User: The target is the Clostridium hydrogenase assembly chaperone HypC/HupF: MCIAVPLEVIEVYKEDALVQYNGVKMKVNILLLEDVKVGDYLLIHAGCAIEKLDKVQGKKTQELFKKLFEGSFFSEGHL

The starting design is a 92-residue minibinder: PNPSHMSKKEALQLIEKIRSMLNSPEMEELLEEIINDAIDVIKAAKNIIGSLVYDTLISMMKKAKAGPKKINLDKFRDKMFLILDFLEDQLQ

How does it sit?

Advisor: All structures and outcomes here are computed predictions, not measurements. The binder uses its third and fourth helices. On helix 3, L52, V53, T56 and M60 cover a largely nonpolar patch including target L43, T61, F65 and L68. On helix 4, K79 hydrogen-bonds to the backbone of target H78, F86 rests on target K60 and L64, and D89 forms a salt bridge with target K60. Residues not marked as the target's are the binder's.

User: I49 in helix 2 grazes target Q57, and loop residue K69 has no steady contact. What would you expect from I49K and K69S?

Advisor: Expect much weaker binding, likely. No reliable pose emerges, so contacts cannot explain the loss.

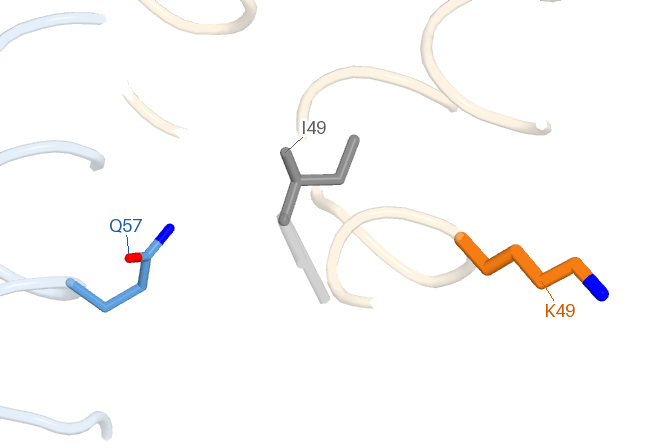
I49K near target Q57, overlaid on the earlier pose, with the old side chain gray, the new one orange and the target's residues blue. These views use one predicted model apiece and draw its polar contacts as dashes; the text counts only contacts that most of the models share.

User: M61 and K79 both touch target L79. Would M61L with K79T lose grip?

Advisor: Yes, its predicted grip loosens. In a shifted pose, L61 brushes target F74, and T79 meets target S72, F73 and F74. M60 and A64 leave target L79, which may be the cost.

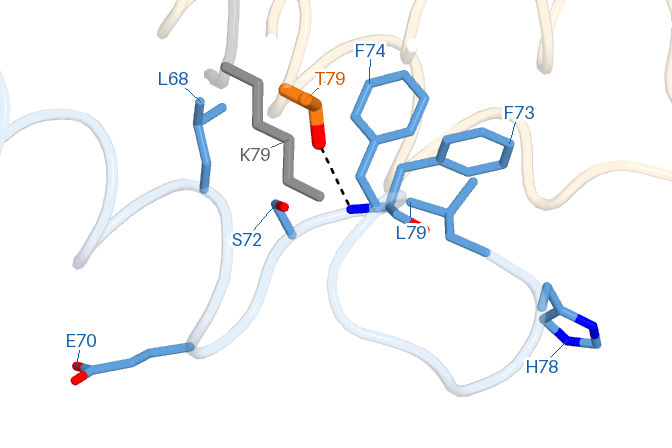
K79T with target L68, S72, F73, F74, H78 and L79.

User: K79 leans on target L68, and F86 on target L64. Is it true, as my colleague thinks, that K79Y with F86V binds more poorly?

Advisor: Yes, far more poorly in the prediction, with no convincing pose. Losing the lysine's hydrogen bond or the ring's packing could be responsible.

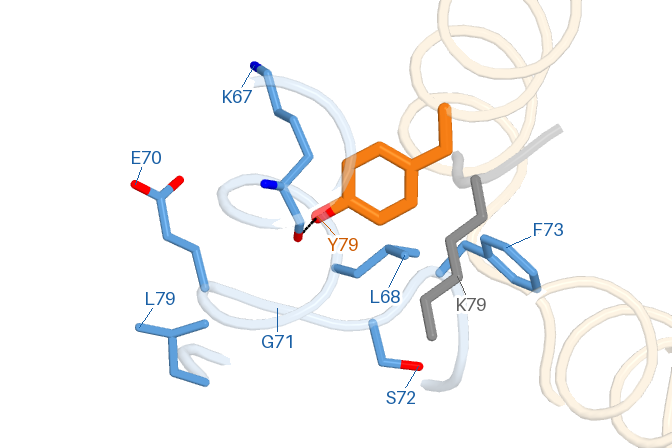
K79Y with target K67, L68, E70, F73 and L79.

User: Y54 in helix 3 and D78 in helix 4 make no lasting contact. How would Y54F and D78E change engagement?

Advisor: They strengthen predicted engagement, and both carry forward. Neither new residue holds the target, but the pose shifts: S51 and the L52 backbone hydrogen-bond to target E51, and L57 reaches target F65. The benefit appears indirect, and its source is unclear.

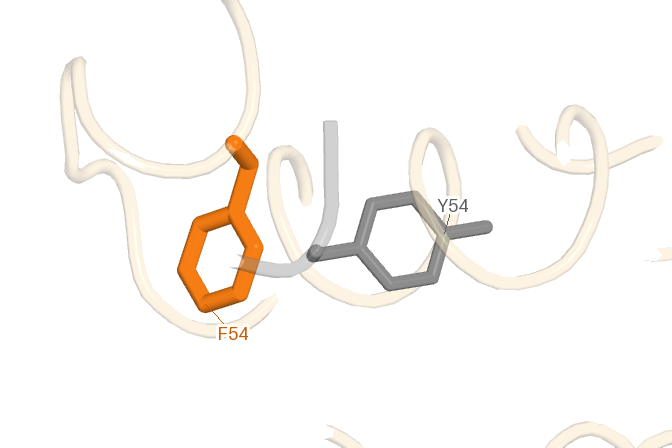
Y54F, with no target residue close enough to draw.

User: F76 now touches target F73, and F86 target T61 and L64. Is F76Y with F86M better, worse or the same as the best design so far?

Advisor: About the same, by prediction, so neither is kept. The pose is different, with M86 against target L43 and H45 and Y76 disengaged, so this says little about methionine at the original site.

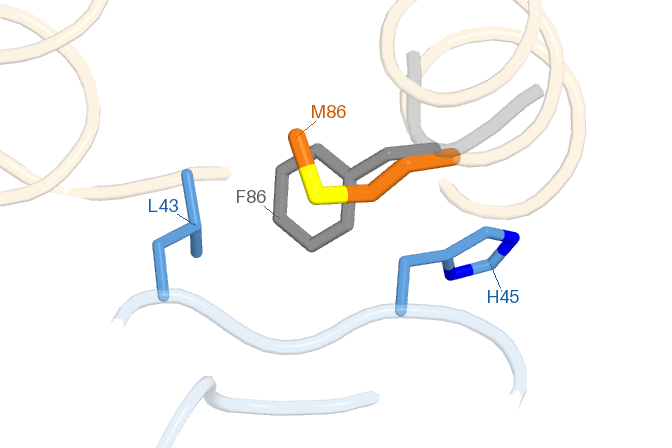
F86M with target L43 and H45, the old binder overlaid on the new pose.

User: K79 bonds to the backbone of target L68 and, like F76, touches target F73. What would you expect from F76L and K79M?

Advisor: Expect weaker binding, likely. Both still reach target F73, and M79 also meets target L68 and G71. Methionine's side chain cannot donate the hydrogen bond, which may matter.

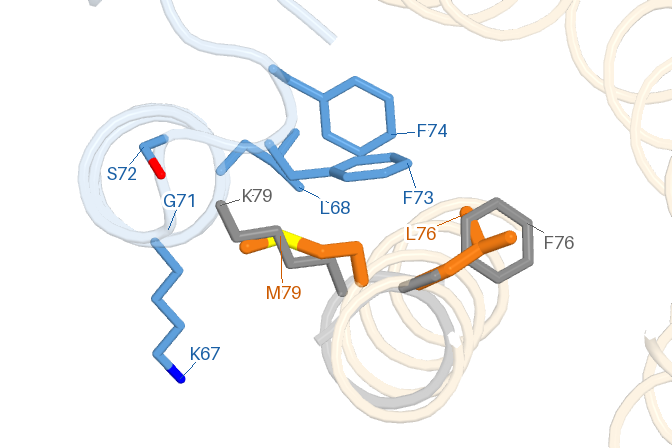
K79M and F76L with target L68, G71 and F73.

User: V53 nestles among target L43, T61 and F65, while D89 pairs with target K60. Would V53T with D89P lose grip?

Advisor: Yes, its modelled grip loosens greatly. The pose shifts, T53 retains only target F65, and the salt bridge disappears. A hydroxyl probably suits this greasy patch poorly, and proline may distort helix 4.

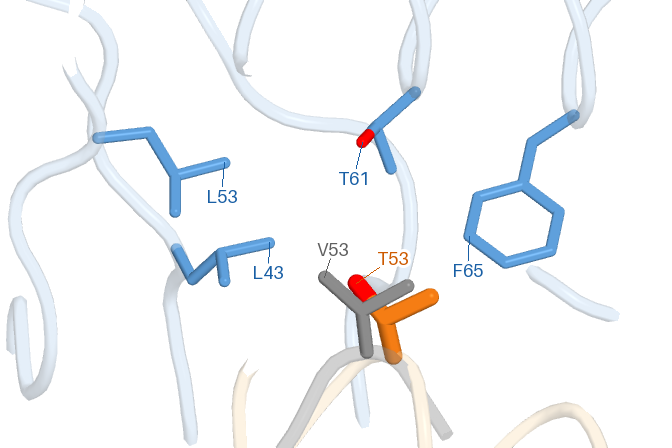
V53T with target L43, L53, T61 and F65.

User: S59 skims target M1, and L82 rests on target K67. My colleague thinks S59H with L82I binds more poorly. Is that true?

Advisor: Yes, predicted binding is weaker. The new residues touch the same partners, so the contacts leave this unexplained.

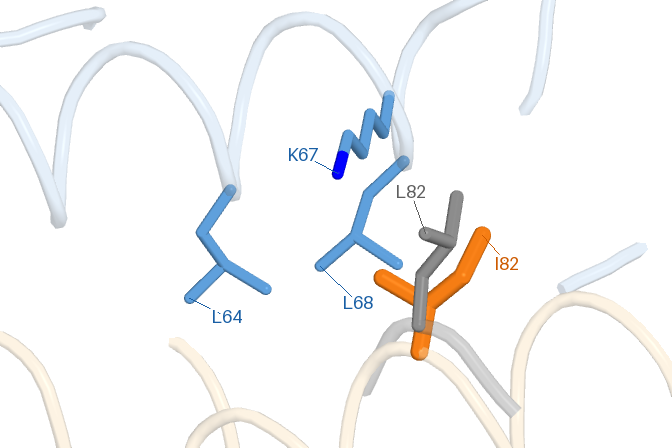
L82I with target L64, K67 and L68.

User: T56 lies against target I3 and F65, and D89 still pairs with target K60. How would T56E and D89W change engagement?

Advisor: They strengthen modelled engagement, and both join the best design so far. E56 keeps that packing and adds a hydrogen bond to the backbone of target I3. W89 trades the salt bridge for packing along target V56, Q57 and K60. The pose shifts, returning M60, M61 and A64 to target L79. Glutamate's reach and tryptophan's broad ring may both help, but this step cannot separate them.

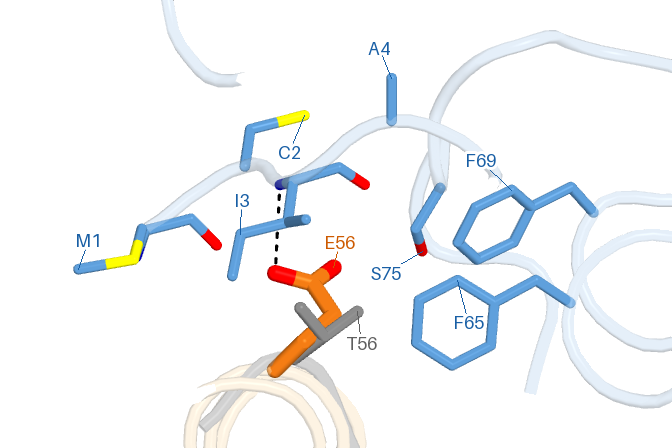
T56E with target M1, C2, I3, A4 and F65.

User: Loop residue S51 bonds to target E51, and L52 touches target I50. Is S51I with L52R better, worse or the same?

Advisor: Far worse, as computed. I51 lies against target E51, L53 and Q57 without serine's hydrogen bond. R52 keeps leucine's partners, but V53 loses target L43. The missing bond or a charge beside target I50 could be costly.

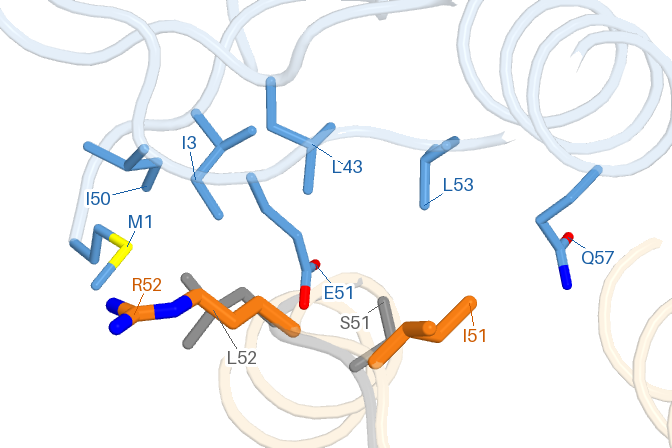
L52R and S51I with target L43, I50, E51, L53 and Q57.

User: L52 sits on target I50, and M60 among target L68, F69 and L79. What would you expect from L52I and M60K?

Advisor: Expect much weaker binding, with no dependable pose. Lysine would put a charge in a hydrophobic cluster, and isoleucine's branching may also disturb helix 3.

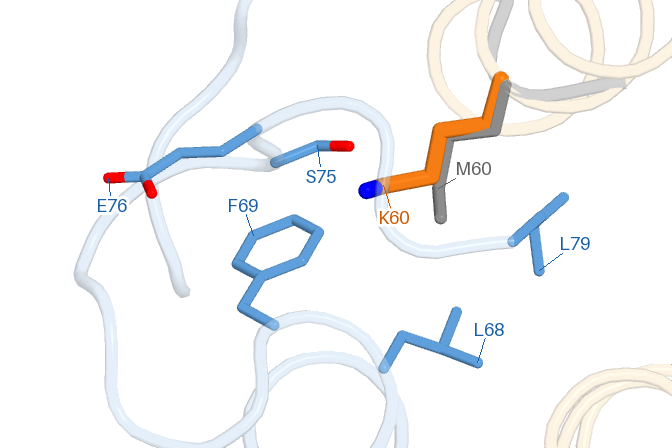
M60K overlaid on the earlier pose, with target L68, F69 and L79.

User: K79 now bonds to the backbones of target L68 and H78 and pairs with target E70, while L52 touches target I50. Would L52H with K79Q lose grip?

Advisor: Yes, its predicted grip loosens sharply. H52 keeps its partners, but Q79 bonds to the backbone of target K67 instead, and the shifted pose parts E56 from target I3. Losing lysine's charge plausibly unravels this network.

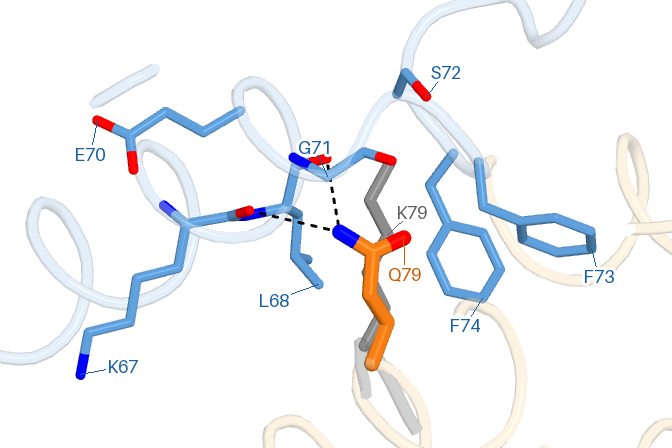
K79Q with target K67, L68, E70 and F74.

User: M60 contacts target L68, F69 and L79, and W89 covers target V56, Q57 and K60. Does M60F with W89K bind more poorly, as my colleague suspects?

Advisor: Yes, far more poorly in the model. F60 retains only target L79, K89 finds no steady partner, and V53 leaves target L43 and T61. A rigid ring may fit worse than flexible methionine, and losing tryptophan's packing may compound that.

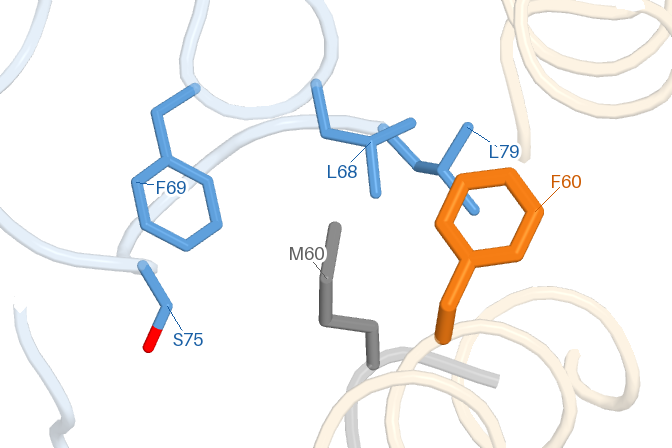
M60F with target L68, F69, S75 and L79.

User: E56 bonds to the backbone of target I3, and K75 in helix 4 pairs with target E70. How would E56W and K75H change engagement?

Advisor: They weaken predicted engagement. The pose shifts and W56 spreads over target I3, A4, L43 and F65, while H75 disengages. The extra packing apparently cannot repay the lost hydrogen bond and salt bridge.

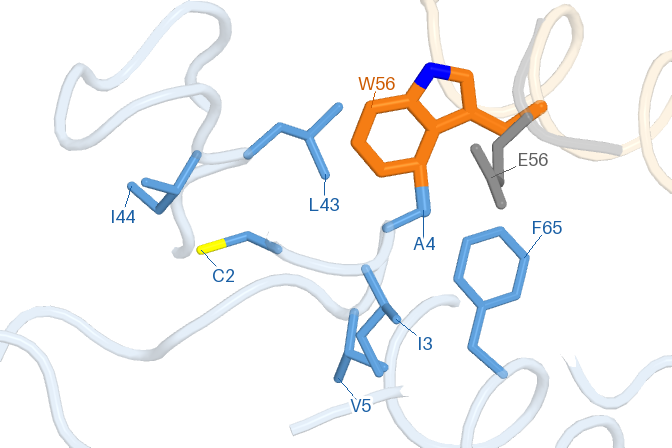
E56W with target I3, A4, L43 and F65.

User: S51 bonds to target E51, and E56 to target I3. Is S51H with E56F better, worse or the same?

Advisor: Worse, by prediction. H51 keeps its hydrogen bond, and F56 touches target M1, I3, F65, F69 and G77 but cannot bond to the backbone. That loss may contribute, as may V53 leaving target L43 and K79 losing its bond to target H78.

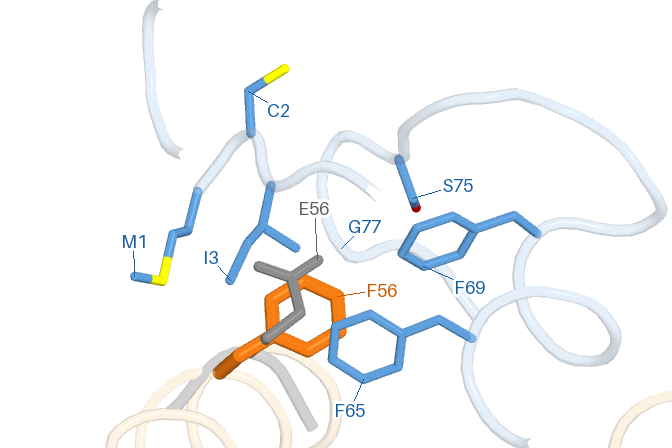
E56F with target M1, I3, F65, F69 and G77.

User: V53 touches target L43, T61 and F65, and L57 touches target L64. What would you expect from V53A and L57E?

Advisor: Expect much weaker binding, likely. No trustworthy pose appears. Alanine may leave a gap, while glutamate would press a charge against a nonpolar surface.

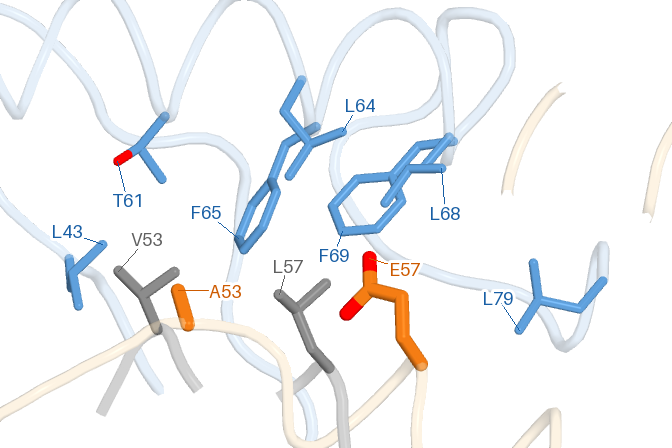
V53A and L57E overlaid on the earlier pose, with target L43, T61, L64 and F65.

User: M60 and, on helix 4, I83 both rest on target L68. Would M60T with I83W lose grip?

Advisor: Yes, its computed grip loosens greatly, and the pose is uncertain. Threonine may be too short and polar for methionine's place, and tryptophan may crowd target L68.

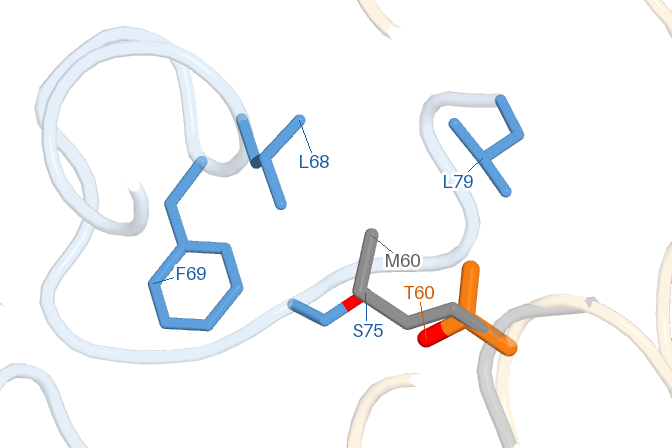
M60T overlaid on the earlier pose, with target L68, F69 and L79.

User: Which design is best overall?

Advisor: The one with the mutations Y54F, T56E, D78E and D89W: PNPSHMSKKEALQLIEKIRSMLNSPEMEELLEEIINDAIDVIKAAKNIIGSLVFDELISMMKKAKAGPKKINLDKFREKMFLILDFLEWQLQ

It is predicted to bind far better than the start, with a confidently modelled interface.

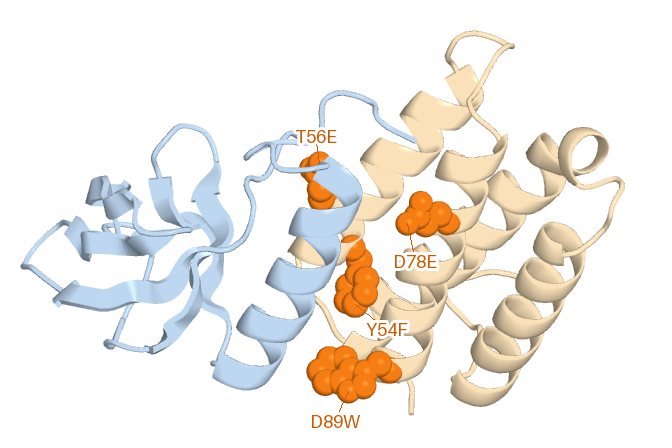
The final complex, with the target pale blue, the binder pale orange and the side chains that differ from the start as orange spheres.

User: What does this target want from a binder?

Advisor: The predictions favor a hydrophobic core: L52 on target I50, V53 among target L43, T61 and F65, L57 and F86 on target L64, I83 on target L68, and flexible M60 among target L68, F69 and L79. W89 extends it with a broad ring along the target's helix.

Around that core, they favor specific polar partners: small S51 for target E51, an acceptor such as E56 for the backbone of target I3, and positive K75 and K79 for target E70, with K79 also bonding to the target's backbone.

Because the mutations come in pairs, single-position lessons remain inferences. Still, the predictions argue against charged or smaller side chains in the core, bulky rings at binder positions 60 and 83, proline in helix 4, replacing K79, and trading the E56 hydrogen bond for aromatic packing.